# Side-chain replacements in a minibinder against an InlB B-repeat-containing protein

The target was an InlB B-repeat-containing protein from Paenibacillus agaridevorans.

Target sequence: LYAQWTENPTYTMTYNGNGSTGGTAPLDSEAYEAGETVNVLGKGTLVKVGHTFAGWNTLANGTGTNYSAGATLTMGAANVTLYAKWT

Starting binder: SRRARIESQVRARVRNLRRQGLSVSEIKDDLEYNVLGPGNPKSPIHARIVYEVVMAAIKELEALAALS

Backbone model:
Amino acid sequence: LYAQWTENPTYTMTYNGNGSTGGTAPLDSEAYEAGETVNVLGKGTLVKVGHTFAGWNTLANGTGTNYSAGATLTMGAANVTLYAKWT
Amino acid sequence: SRRARIESQVRARVRNLRRQGLSVSEIKDDLEYNVLGPGNPKSPIHARIVYEVVMAAIKELEALAALS
Repeated sequence: LYAQWTENPTYTMTYNGNGSTGGTAPLDSEAYEAGETVNVLGKGTLVKVGHTFAGWNTLANGTGTNYSAGATLTMGAANVTLYAKWT
Repeated sequence: SRRARIESQVRARVRNLRRQGLSVSEIKDDLEYNVLGPGNPKSPIHARIVYEVVMAAIKELEALAALS
């Protein structure tokens, strides 16, 4: 019999345009372990006609935690989706 | 593996963009700007894999376009 080892779980960052009218969100292809630092990406090519990009939020309705492009986020034990904020 | 995961992510993105009606040229631009452009690589190995996967996806798309 051989000892069994498993790799630590990893989690992903996903960026959602949240009502954008054009363009596409960036893809963060990295896999993060809990406790790793994420550099939060910018808006990619996302646009929403008549609006200005105002960062990201952990909830689509904007009532979660805000993250600016370029800010840092510590990965927890779950996948994270960030939703574009439009003003 | 890391490469297989990244290939799956890129393929899923390409499939979604094709379903949205983007042209091959538009998808190529998207991969270059939104997949290669953003940088969160933990290592040069990850960055190289992303580059190789994206370049292969672009070549495949361009080849399919040439057959039409």

Every structure and every effect on binding described here was predicted by computer, not measured.

## Trial 1: N40Q/H46F

N40Q/H46F came out far behind the starting design in the prediction. The binder's loop residue N40 had hydrogen-bonded to target D28, Y32 and N39, and H46, in helix 3, to target S29. Glutamine reaches farther and phenylalanine cannot form that bond, so either may have been responsible. The variant could not be placed reliably on the target.

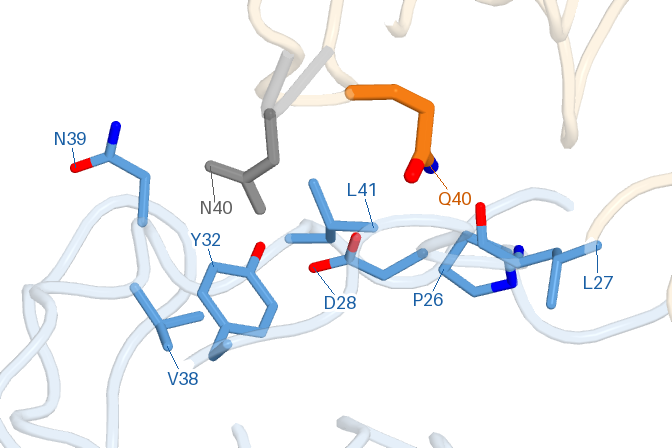
N40Q near target D28, Y32 and N39, overlaid on the earlier pose, with the old side chain gray, the new one orange and target residues blue. Each close-up shows one of several predicted models, with close polar atoms joined by dashes; some don't hold up in repeat predictions, and the text doesn't count them.

## Trial 2: Y33K

Y33K left predicted binding about the same. In the binder's helix 2, tyrosine had rested against target G44 and T45, and lysine kept only the T45 contact. The aromatic ring seemed dispensable, but the starting design remained the running best.

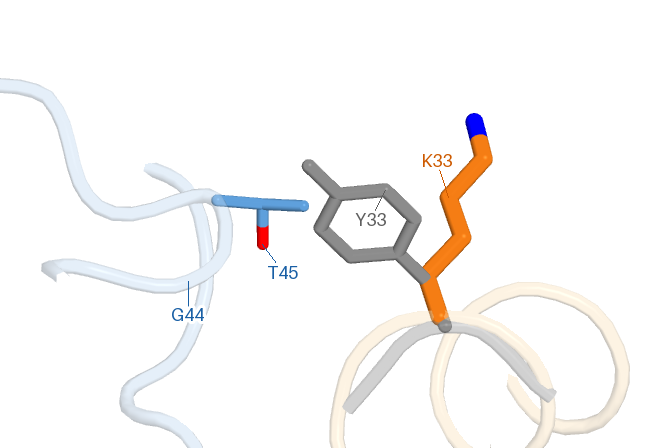
Y33K beside target G44 and T45.

## Trial 3: P38G

P38G came out level in the prediction and was not kept. The helix 2 proline had lain against target P26 and L41, whereas glycine only grazed L41. That nonpolar contact apparently contributed little.

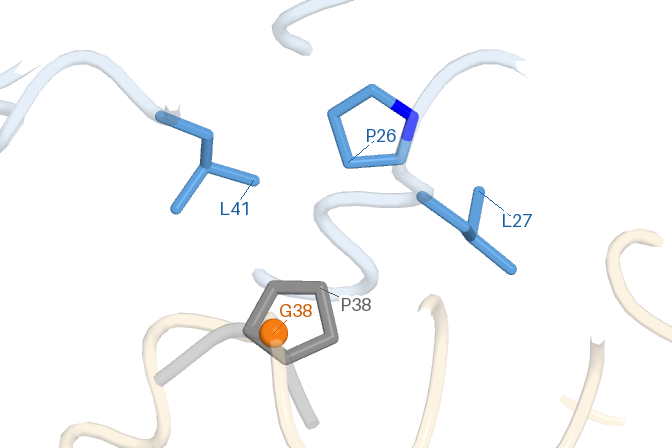
P38G beside target P26, L27 and L41.

## Trial 4: N40G

N40G was predicted to weaken binding sharply, leaving no dependable pose. Glycine removed the amide that had reached target D28, Y32 and N39, and may also have loosened the binder's loop. This time the loss belonged to position 40 alone.

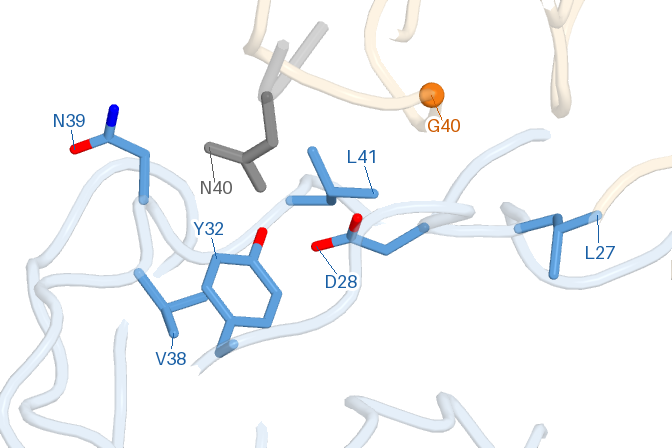
N40G near target D28, Y32 and N39, superimposed on the earlier pose.

## Trial 5: V35I

With V35I, the design fell far behind in the prediction, and its placement became uncertain. The valine, in helix 2, had sat against target L27. Isoleucine is just one carbon larger, which suggested a hydrophobic fit with little room to spare.

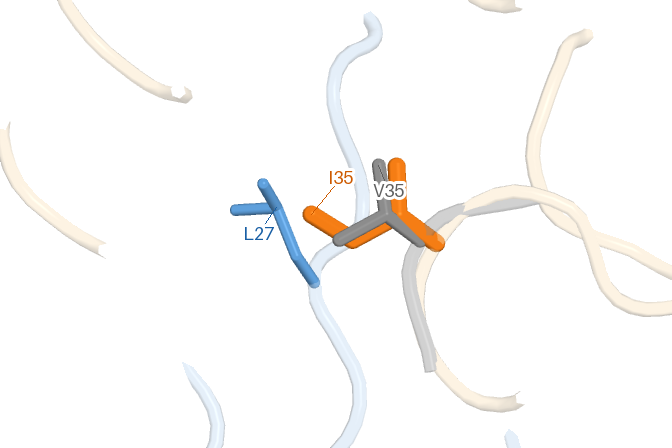
V35I beside target L27, overlaid on the earlier pose.

## Trial 6: N34D

N34D was predicted to weaken binding greatly, and no credible complex emerged. The binder's N34, in helix 2, had hydrogen-bonded to target T24 and T45, touched P26 and paired backbone to backbone with L27. Aspartate has nearly the same shape, but its charged side chain cannot donate a hydrogen bond, so the site probably needed the neutral amide.

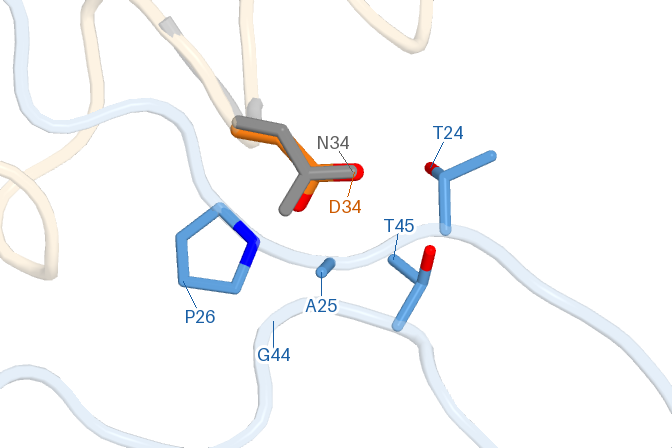
N34D among target T24, P26 and T45, shown on the earlier pose.

## Trial 7: I6L/G39S

The pair I6L/G39S came out behind in the prediction. In helix 1, isoleucine had brushed target S29, and leucine brushed L27 as well. In helix 2, serine lost glycine's faint contact with target L41. The binder's N34 also lost its hydrogen bond to target T45, but that had happened without cost in trial 3, so the contacts left the result unexplained.

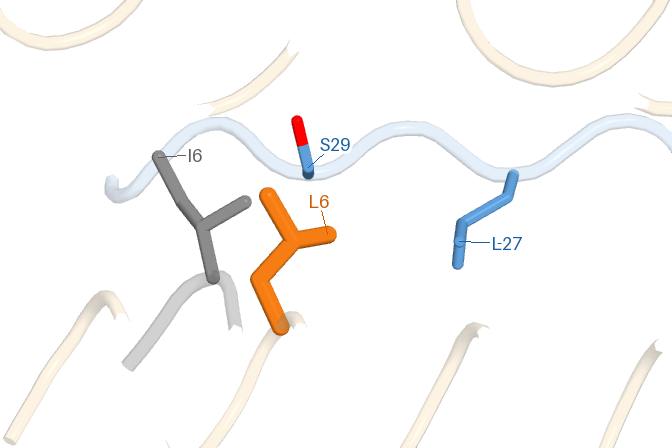
I6L near target L27 and S29.

## Trial 8: R5Q/L17I

Predicted binding weakened with R5Q/L17I, both in helix 1. Arginine had hydrogen-bonded to the backbone of target S29, while the shorter glutamine made no lasting contact. Isoleucine sat more firmly against target T24 than leucine had. The missing bond was the likelier cause, though neither replacement was tested alone.

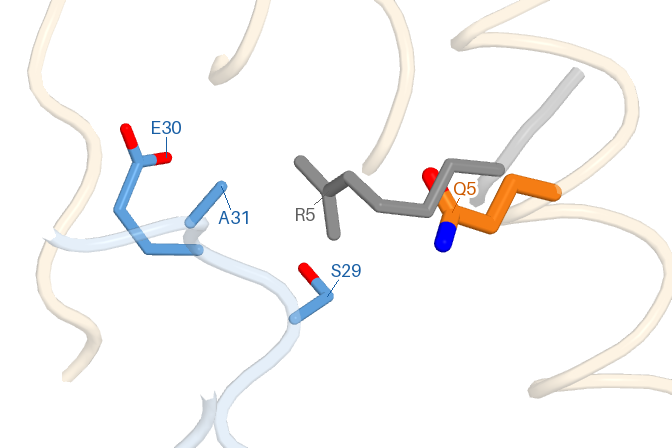
R5Q near target S29, E30 and A31.

## Trial 9: I45F/V50L

I45F/V50L came out ahead in the prediction and became the running best. Both lay in helix 3. Leucine settled against target S29, which valine had only skimmed, while neither residue at position 45 held a contact with the target. Leucine's reach may have helped, but so might an effect of phenylalanine within the binder.

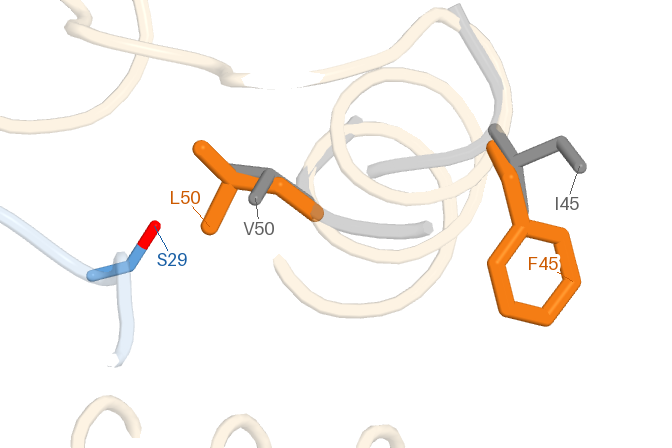
V50L and I45F, with target S29.

## Trial 10: P38G/K42R

Adding P38G/K42R was predicted to strengthen binding, and both were carried forward. The binder's loop residue K42 had contacted target E30 and formed a salt bridge with E36. Arginine bridged both glutamates, lay against target Y32 and hydrogen-bonded to the backbone of A31. Its broad, flat guanidinium group suits such an acidic and aromatic patch. Glycine made only glancing contacts and had been neutral in the starting design, so arginine was the more plausible contributor.

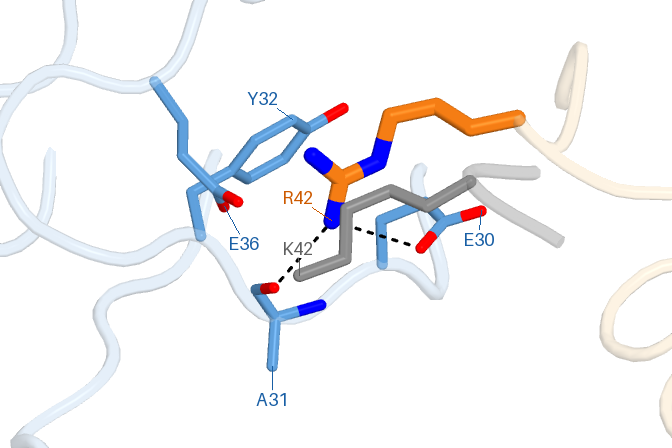
K42R among target E30, A31, Y32 and E36.

## Trial 11: N16D/R42K

N16D/R42K fell behind the running best in the prediction. The restored lysine kept salt bridges to target E30 and E36 but lost the contact with Y32, hinting that arginine offered more than charge. Position 16, in helix 1, had no stable target contact either way, although its new negative charge could also have mattered.

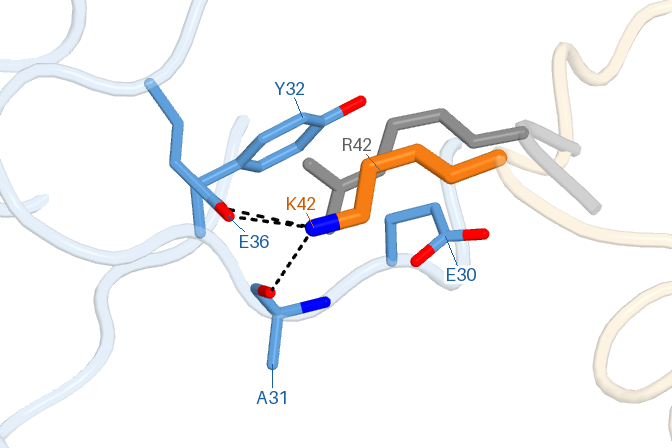
R42K with target E30, A31, Y32 and E36.

## Trial 12: R42E/L50E

A large weakening of binding was predicted for R42E/L50E, which found no convincing position on the target. Glutamate at 42 would have faced target E30 and E36, probably turning attraction into repulsion. The other replacement put a charge where leucine had lightly touched target S29, and may have added to the loss.

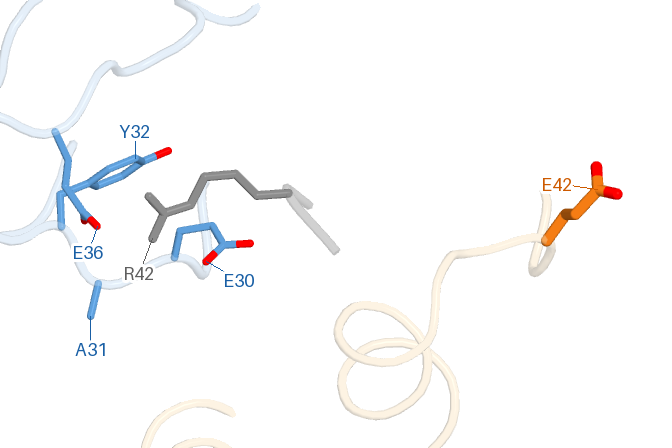
R42E near target E30, Y32 and E36, superimposed on the earlier pose.

## Trial 13: R5Y/N34Y

R5Y/N34Y finished far behind in the prediction. Tyrosine at 5 touched target T12, E30 and A31 but lacked arginine's bond to the S29 backbone. Tyrosine at 34 contacted target L27 but gave up the bonds to T24 and T45. The binder's V35 also came away from L27, and H46 traded its bond to target S29 for one to E30. The bulky rings seemed to have shifted the interface, though their effects could not be separated.

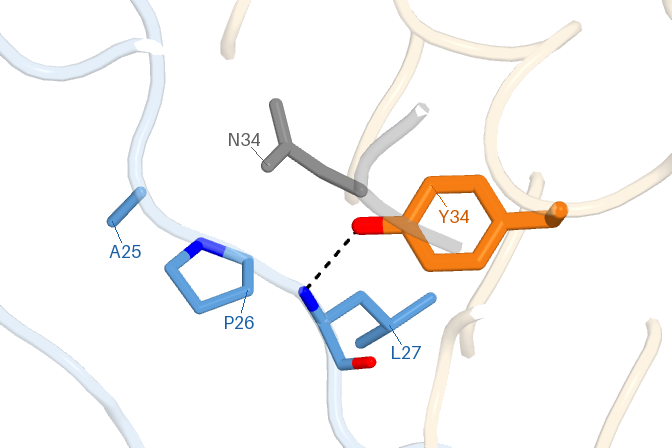
N34Y near target A25, P26 and L27, with the old binder overlaid on the new pose.

## Trial 14: R13V

R13V was predicted to weaken binding. From helix 1, arginine had hydrogen-bonded to the backbone of target A25 and lain along L27, whereas valine scarcely reached T24. The binder's N34 also lost its contact with target P26 and its bonds to the L27 and T45 backbones, suggesting that the long arginine had steadied that region.

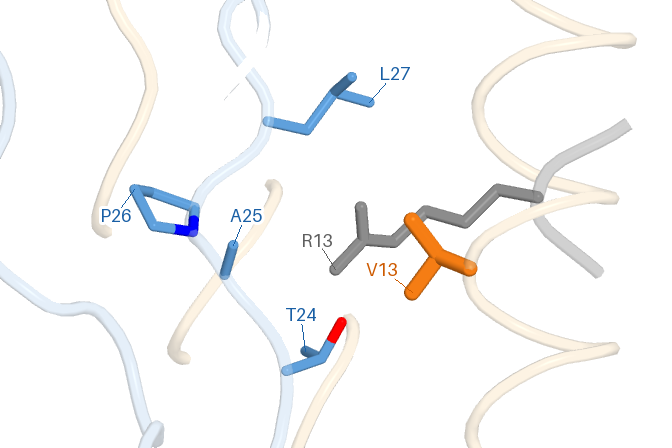
R13V beside target T24, A25, P26 and L27.

## Trial 15: D30N/H46S

In the prediction, D30N/H46S landed far behind, without a trustworthy pose. The binder's D30, in helix 2, had hydrogen-bonded to target T24, and H46 had bonded to target S29 while resting against S29 and E30. Asparagine is a weaker acceptor than aspartate, and serine may have been too short. Either could have caused the drop.

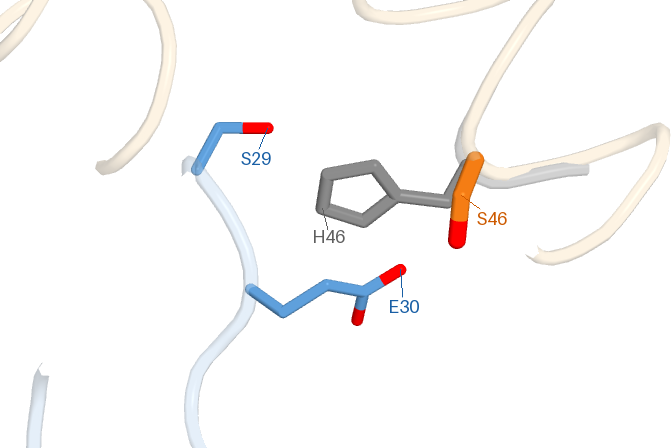
H46S near target S29 and E30, shown on the earlier pose.

## Trial 16: G37E

G37E came out ahead in the prediction and was kept. Neither residue at this helix 2 position made a persistent target contact, and the binder's Y33 lost its contact with target T45, so the contacts did not explain the gain. Glutamate favors helices more than glycine does and may have steadied the binder.

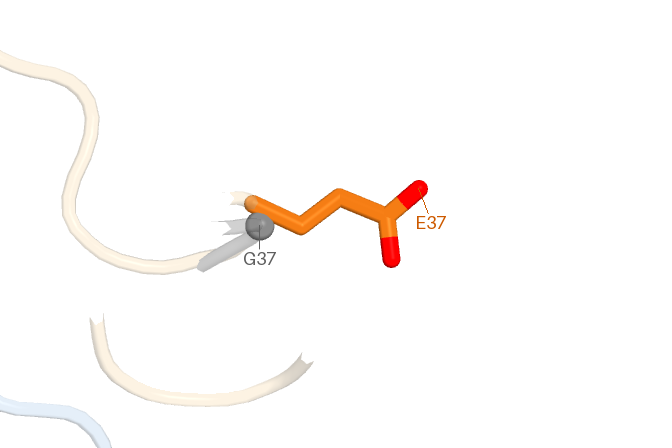
G37E, with no target residue close enough to be drawn.

## What the predictions favored

The best design overall carried G37E, P38G, K42R, I45F and V50L, and came out far ahead of the start in the prediction.

Final binder: SRRARIESQVRARVRNLRRQGLSVSEIKDDLEYNVLEGGNPRSPFHARILYEVVMAAIKELEALAALS

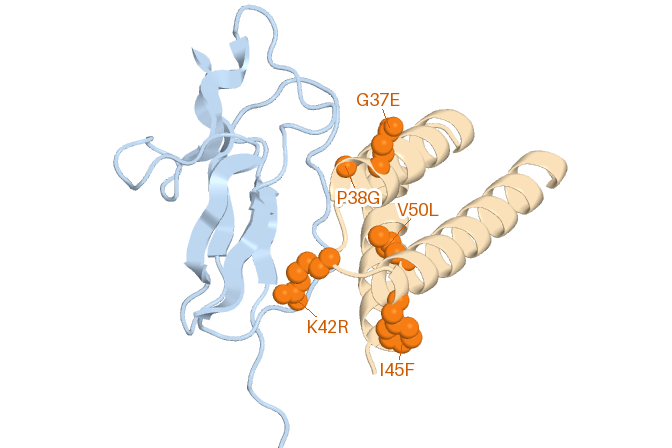
The final complex, with the target pale blue, the binder pale orange and side chains that differ from the start as orange spheres.

The predictions favored a binder that gripped the target's loop from T24 to Y32 with closely fitted side chains. Single replacements supported a neutral amide at binder position 34 for target T24 and T45, a compact valine at 35 against L27, and a long arginine at 13 reaching the A25 backbone. Asparagine at 40 also appeared worth keeping, although it was not among the final design's main contacts.

Paired replacements pointed, less firmly, to arginine at binder position 42 for target E30, Y32 and E36, arginine at 5 and histidine at 46 for S29, and aspartate at 30 for T24. Positions 33 and 38 tolerated change, and glutamate was preferred to glycine at 37. The predictions argued against an acid or a large ring at 34, extra bulk at 35, a short side chain at 13, glycine at 40, and a negative charge facing the target's glutamates.